The target is a DUF3757 domain-containing protein from the Pseudomonas fluorescens group.

Target sequence: MITANTAKAFPGVSILKFYSLTAIGLLALMSNSYAAQWTCPPVENLQKNAGDGSSYSAMAVGGNWEGEGSTAEASLVEKLKFERAAIKTGKDSETKETIYYVSCDYGGTDMNDYLRMSRRFTALPKAVGTHWQENLCSASSVEDCGFEP

Starting nanobody, numbered sequentially along the chain: QVQLVETGGGLVQAGGSLRLSCAASGRTFRLYTMAWFRQAPGTEREFVALITRDGSTTYADSVKGRFVISRDNDKNMAYLQMNSLKSEDTAIYYCGADPFFNVDLLRDPDWYNYWGQGTQVTVSS

Structure prediction before any mutation:
């Protein structure tokens, strides 16, 4: 008897079987998450940052996104749909070093409603799938604009 | 989605003038910031001028006082009036459009998702 070893309360075989099933389940969840294609954050994941500004953040596969909406209204996101992703190269304004990033655009039926999210990467992301045209992807679903960091 | 077409480039003598036009289609033009950039061979695309949806203008230092950006929302057109042209103004000129409102970021060509094909301006001495 070894490990999370409550050898006193339960037979080691039962505990090992339980931990093994838990480990298998955790690996399956990790495999599913790890295999997930990188995308722009779905609109339901966009979260207005606290305060009276118009800045946003989102958690998505592989890290955090930052962005800005066209208004400070908290209800803006409810009016938005994903429209476009772009894979881009730029320069850091201070260091002048090359930067790589993805931008994600969200718009509504009202043309005044707009939000852009962006995230930097250490290398130029590779477009995945057939909806990309020269690193620009226009689609209604973030899954159609997948990429590999 | 917006499509952009530049016209009005050509060959001009130093000290002369040209007017570039950018025709836009797609989403409502009046909601976009419109910008002009230029690129000479072997260089990066550089900011020239922008005009916001409310009509505020920003210019690169190298063109202030010589170039004038304007827009006509009824015709879905942006214009660049280029006066007192110099040989250093020789480049391909591109118009760009973006609905984003942060002017500081819009001086960076990498924020624009919509571009025209470009029009050549050549200034001879």
């Amino acid at each position: 008897m070894i490990t999370a070893n409550t050898a006193k309360a339960f037979p080691g075989v039962s505990i090992l079987k339980f931990y093994s099933l838990t480990a298998i389940g955790l690996l399956a969840l990790m495999s599913n998450s790890y295999a997930a294609q990188w995308t722009c954050p779905p609109v339901e994941n966009l979260q207005k940052n606290a305060g009276d500004g118009s800045s946003y953040s989102a958690m998505a596969v592989g890290g955090n996104w930052e962005g800005e909406g066209s208004t400070a209204e908290a209800s803006l996101v409810e009016k938005l749909k994903f429209e476009r992703a772009a894979i881009k190269t730029g320069k850091d304004s201070e260091t002048k070093e090359t930067i790589y990033y993805v931008s994600c655009d969200y718009g509504g039926t009202d043309m005044n409603d707009y939000l852009r999210m962006s995230r930097r990467f250490t290398a130029l992301p590779k477009a995945v799938g057939t909806h990309w045209q020269e690193n620009l992807c226009s689609a209604s679903s973030v899954e159609d604009c997948g990429f590999e960091p | 989605q917006v499509q952009l077409v530049e016209t009005g480039g050509g060959l001009v003598q130093a000290g002369g003038s040209l007017r570039l036009s950018c025709a836009a289609s797609g989403r409502t033009f009046r909601l976009y910031t419109m910008a002009w950039f230029r690129q000479a061979p072997g260089t990066e695309r550089e900011f020239v001028a922008l005009i916001t949806r409310d009509g505020s203008t920003t210019y690169a230092d190298s063109v202030k006082g010589r170039f004038v950006i304007s827009r006509d929302n009824d015709k879905n057109m942006a214009y660049l009036q280029m006066n007192s042209l110099k040989s250093e103004d020789t480049a391909i000129y591109y118009c760009g459009a973006d609905p984003f409102f942060n002017v500081d970021l819009l001086r960076d060509p990498d924020w624009y998702n919509y571009w025209g094909q470009g029009t050549q301006v050549t200034v001879s001495s």

All structures and binding outcomes here are computed, not measured.

The first trial changes F to H at binder position 100, in CDR3, and leaves predicted binding about as it is. Neither version docks convincingly, so there are no contacts to compare. The starting design remains the baseline, the best design so far, on which each trial builds.

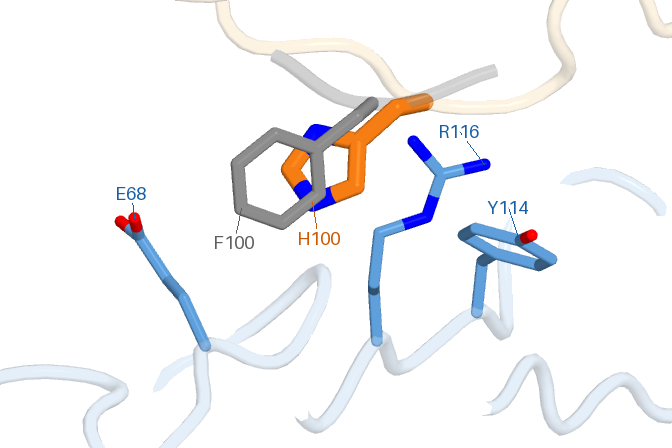
F to H at position 100, with the old side chain gray, the new one orange and target E68, Y114 and R116 blue. Dashes in these pictures mark polar contacts in a single prediction; the description keeps to bonds found in a majority of the models.

Per the model, changing P to E at position 99 and L to R at 105 greatly boosts affinity. A credible pose emerges in which both CDR3 residues form salt bridges, E99 with target R84 and R105 with target E68. E99 also rests against target Y114, though it lies near the like-charged E83. Charge pairing plausibly anchors the loop, but neither change is tested alone. Both enter the baseline.

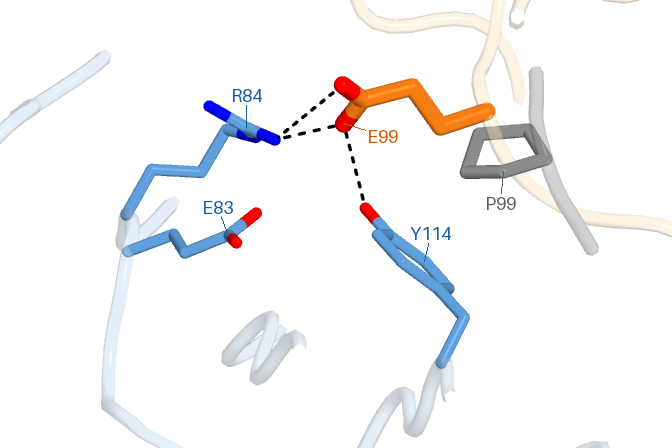
P to E at position 99, with target E83, R84 and Y114.

Incorporating F to L at position 100 and F to Q at 101 is expected to reduce affinity. F100 lies against target E68, Y114 and R116, whereas leucine reaches only Y114. Position 101 leaves target S70 and merely grazes M111, and binder N102 loses its hydrogen bond to target E68. The rings seem to cover this surface better, and both stay.

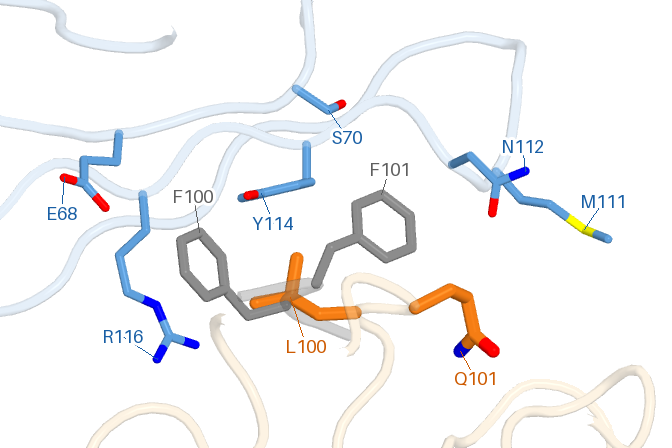
F to L at position 100 and F to Q at 101, with target E68, S70, M111, Y114 and R116.

The variant with R to V at position 53 and Y to E at 112 falls far below the baseline in predicted binding. In the baseline, R53 of CDR2 hydrogen-bonds to the backbone of target M111, and Y112 of CDR3 brushes target K88. The variant has no reliable pose. Valine's side chain cannot donate that bond, though either change could be responsible.

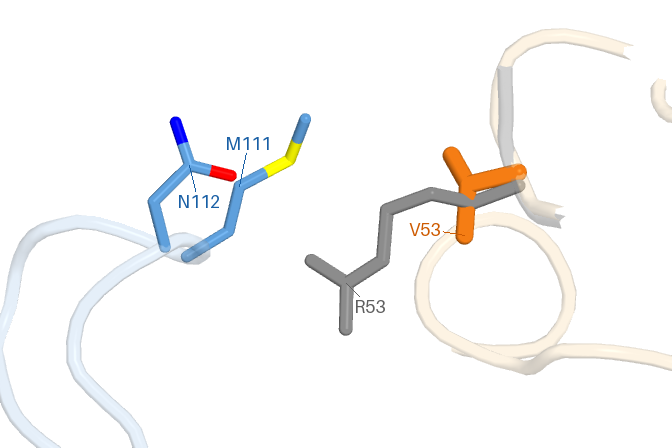
R to V at position 53, laid onto the baseline pose, with target M111 and N112.

Changing D to W at position 98 and Y to L at 114 sharply weakens modelled binding, and the pose becomes uncertain. Tryptophan cannot replace the salt bridge from D98 to target R116, and leucine may fit target L136 less well than tyrosine does. Neither CDR3 change is kept.

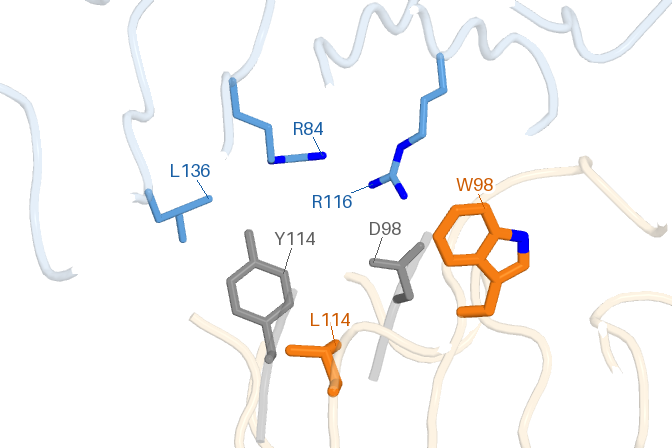
D to W at position 98 and Y to L at 114, with target R84, R116 and L136.

The next trial combines F to I at position 100, F to M at 101, N to S at 102 and R to P at 105. Per the model, affinity drops steeply. No dependable pose remains once both rings and the side chains bonding to target E68 are replaced. Proline may also distort the loop, but these effects cannot be separated.

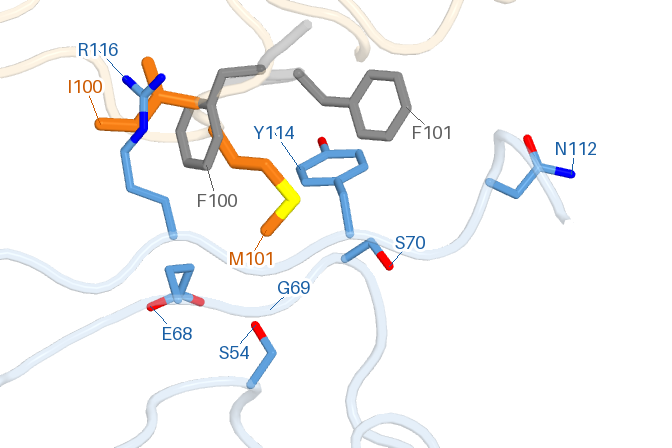
F to I at position 100 and F to M at 101, with target E68, S70, Y114 and R116.

Incorporating F to L at position 100 alone is predicted to reduce affinity greatly. The binder no longer docks convincingly, which suggests that a branched side chain cannot replace the flat ring against target E68, Y114 and R116. The contacts do not explain why leucine does less harm when paired with Q101. F100 stays.

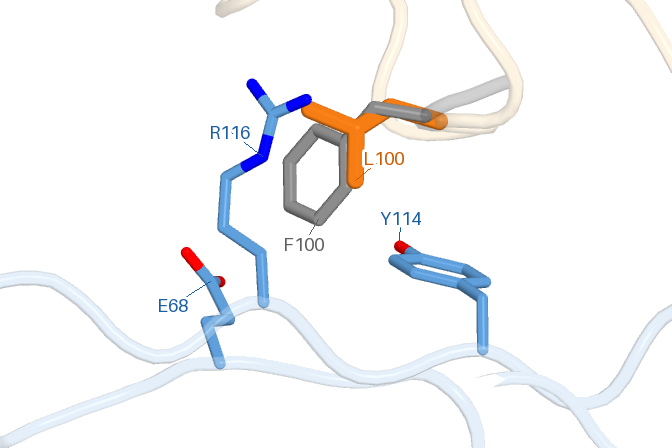
F to L at position 100, with target E68, Y114 and R116.

With F to D at position 29, in CDR1, computed binding far outperforms the baseline. The effect appears indirect, since phenylalanine has no steady target contact and aspartate only skims target M111. Neighbouring R30 gains a salt bridge to target E83 and a hydrogen bond to the backbone of target G108. Binder Y32 replaces L31 against M111, and binder E99 no longer crowds E83. The aspartate may let CDR1 settle differently, and it joins the baseline.

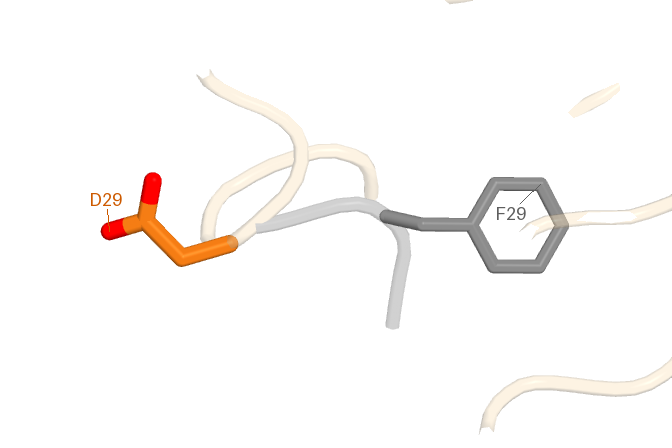
F to D at position 29, with the old binder laid onto the new pose and no target residue near enough to draw.

Changing F to A at position 100 and R to P at 105 greatly weakens predicted binding. Alanine still touches target Y114 but not E68 or R116, while proline gives up the salt bridge to E68. Both changes thus withdraw contacts from the same target glutamate, a likely reason for the loss. The baseline stands.

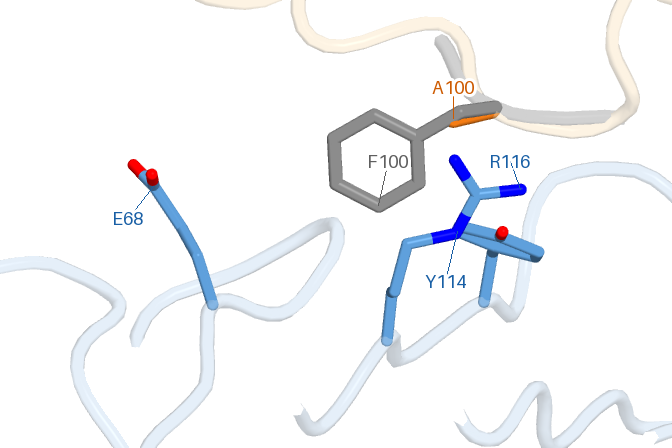
F to A at position 100, with target E68, Y114 and R116.

Per the model, F to Y at position 101 probably does little to affinity. Packing against target G69 and S70 gives way to a backbone hydrogen bond with target Y114. Elsewhere, binder D110 gains a backbone bond to target K88, while E99 loses a salt bridge to target R116. These shifts seem to cancel, and F101 is retained.

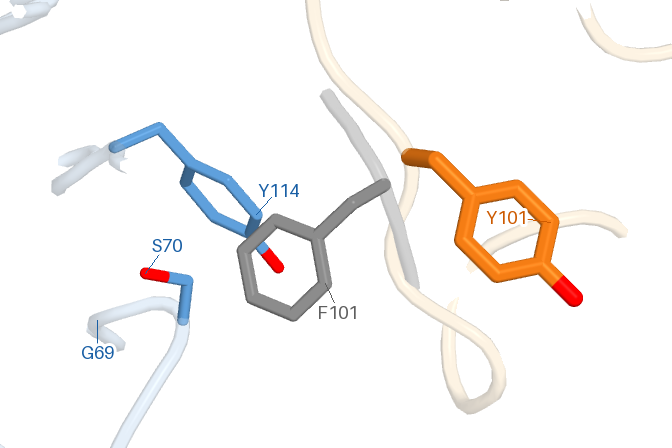
F to Y at position 101, with target G69, S70 and Y114.

Incorporating D to N at position 110 and Y to F at 114 is not expected to alter affinity appreciably. Asparagine preserves the hydrogen bonds to target K91 and Y101 and adds one to K88. Phenylalanine keeps target L136 and packs against R84 instead of hydrogen-bonding to it. Neither the charge at 110 nor the hydroxyl at 114 looks essential, but the pair is not adopted.

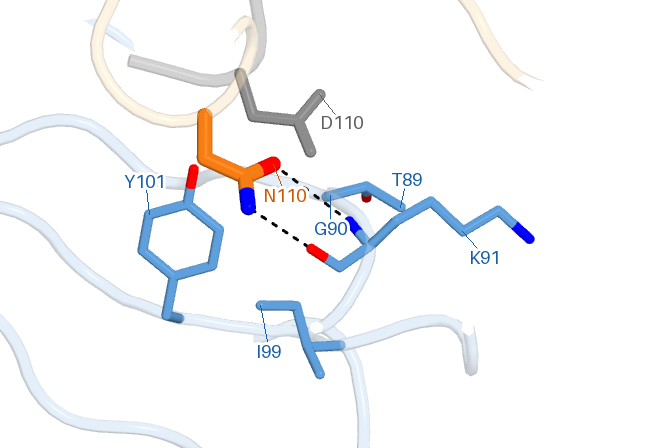
D to N at position 110, with target G90, K91 and Y101.

The variant with F to S at position 101 and D to R at 110 underperforms the baseline in modelled binding. Serine scarcely reaches target S70, where the ring covers both G69 and S70. Arginine keeps the bonds to target K91 and Y101 but brings positive charge near target R120. Lost packing, repulsion or both may account for the decline.

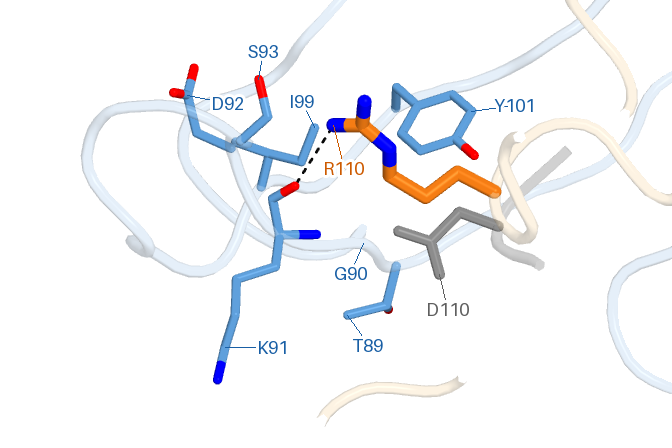
D to R at position 110, with target G90, K91 and Y101.

Changing N to E at position 113 and Y to R at 114 severely weakens predicted binding and leaves no trustworthy pose. In the baseline, N113 hydrogen-bonds to target K88 and D105, binder Y114 bonds to target R84, and both lean on L136. The new side chains would put acid near D105 and base near R84, so repulsion is a reasonable inference.

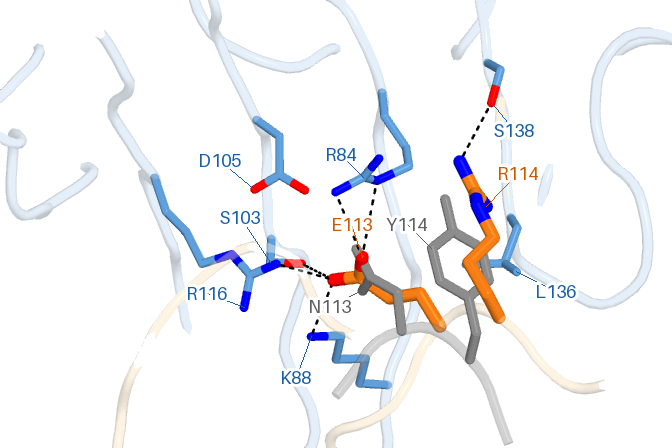
N to E at position 113 and Y to R at 114, with target R84, K88, D105 and L136.

Another trial combines R to V at position 27, R to L at 53, Y to R at 112 and N to W at 113. Per the model, affinity falls sharply, and the docking is unresolved. Removing R27 from beside target R84 should ease repulsion. However, R112 could repel target K88, and tryptophan is unlikely to bridge K88 and D105 as the small amide does. The baseline is unchanged.

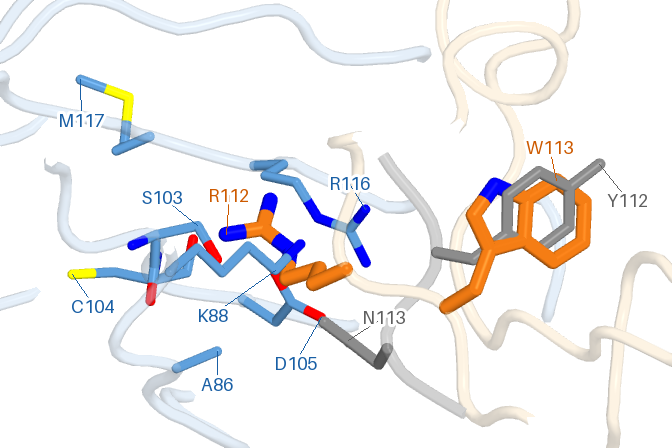
N to W at position 113 and Y to R at 112, laid onto the baseline pose, with target K88, D105 and R116.

Incorporating D to L at position 110 and W to K at 111 is predicted to reduce affinity. Both positions keep their own backbone hydrogen bonds, but leucine loses the bond to the backbone of target K91. Lysine forfeits tryptophan's packing against target R116 and offers a positive charge to an already basic patch. Neither is kept.

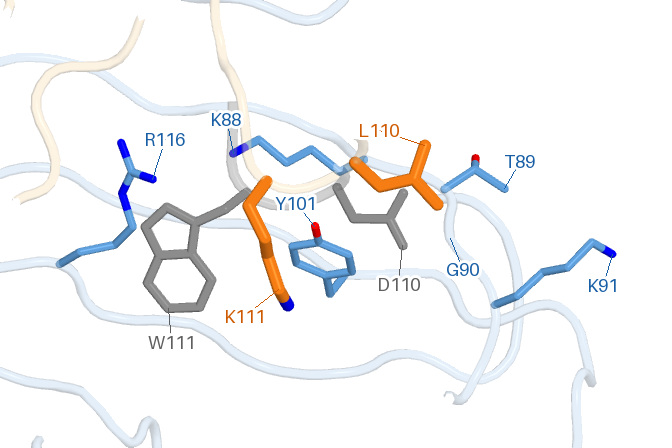
D to L at position 110 and W to K at 111, with target K88, K91, Y101 and R116.

The variant with Y to N at position 32, T to V at 33, N to S at 102 and W to E at 111 outperforms the baseline in predicted binding. E111 keeps the backbone bonds to target K88 and R116 and adds a salt bridge to R116, while binder E99 loses its own bridge to that arginine. Position 32 leaves target M111, position 102 loses its bond to target E68, and position 33 has no steady contact either way. The new charge pair is a plausible source of the gain, though it is not isolated. All four changes are carried forward.

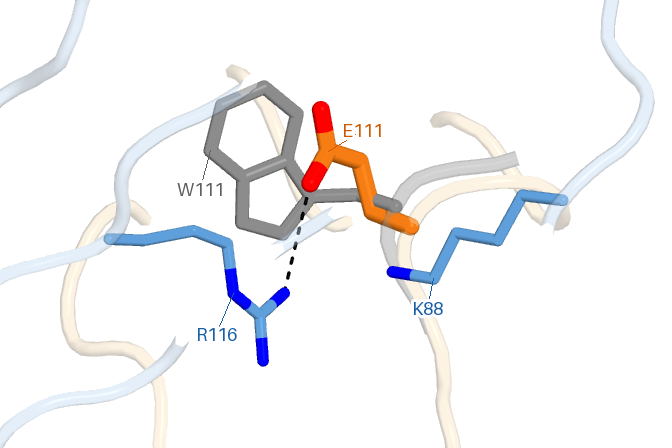
W to E at position 111, with target K88 and R116.

Changing N to G at position 32 weakens computed binding. Neither residue holds a steady target contact, so direct interactions do not explain this. Glycine may loosen CDR1 and shift its neighbours: binder N113 loses its bond to target D105, although S102 gains one to target E68. N32 stays.

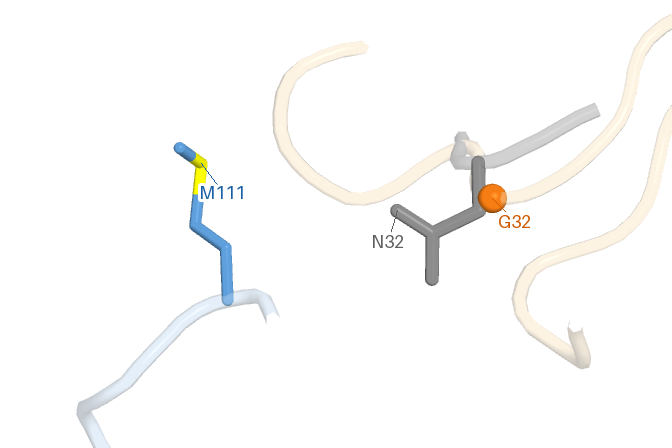
N to G at position 32, with target M111.

Per the model, D to G at position 98 with S to R at 102 greatly lowers affinity. Glycine abandons the salt bridge to target R116. R102 touches target E68 without forming a salt bridge, while binder R105 loses its bridge to E68 and F101 leaves target G69 and S70. The added arginine may displace useful neighbours, or glycine may slacken the loop. Both changes are dropped.

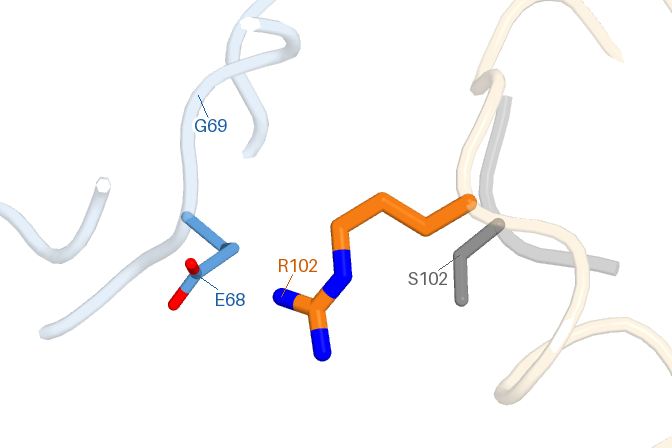
S to R at position 102, with target E68 and G69.

The best design carries D29, N32, V33, E99, S102, R105 and E111. It has a confidently modelled interface and is predicted to bind far better than the starting nanobody.

Final sequence: QVQLVETGGGLVQAGGSLRLSCAASGRTDRLNVMAWFRQAPGTEREFVALITRDGSTTYADSVKGRFVISRDNDKNMAYLQMNSLKSEDTAIYYCGADEFFSVDRLRDPDEYNYWGQGTQVTVSS

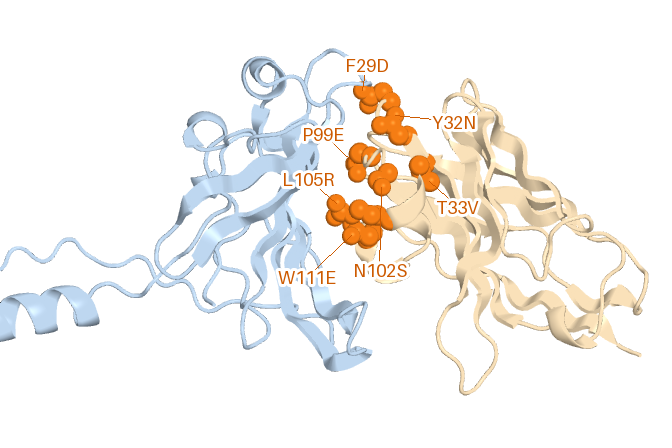
The final complex, with the target pale blue, the binder pale orange and the side chains that differ from the start as orange spheres.

The predictions favour a binder whose CDR3 matches the charges on the target's strands: acids at 98 and 111 for target R116, an acid at 99 for target R84, and arginine at 105 for target E68. They also favour rings, with phenylalanine at 100 against target Y114 and R116, and either phenylalanine or tyrosine at binder positions 101 and 114. Small polar side chains suit the hydrogen-bonding sites, namely aspartate or asparagine at 110 beside target K91, and asparagine at 113 between target K88 and D105. In CDR1, aspartate at 29 is preferred, apparently because it helps R30 reach target E83.

The predictions argue against replacing the rings at 100 and 101 with small or aliphatic side chains, removing the salt bridges at 98 and 105, and placing glycine at 32. They also disfavour designs with positive charge at 110, 111, 112 or 114, or an acid at 113. Apart from the effects at 29, 32 and 100 and the tolerance for tyrosine at 101, these preferences are inferred from changes made in combination.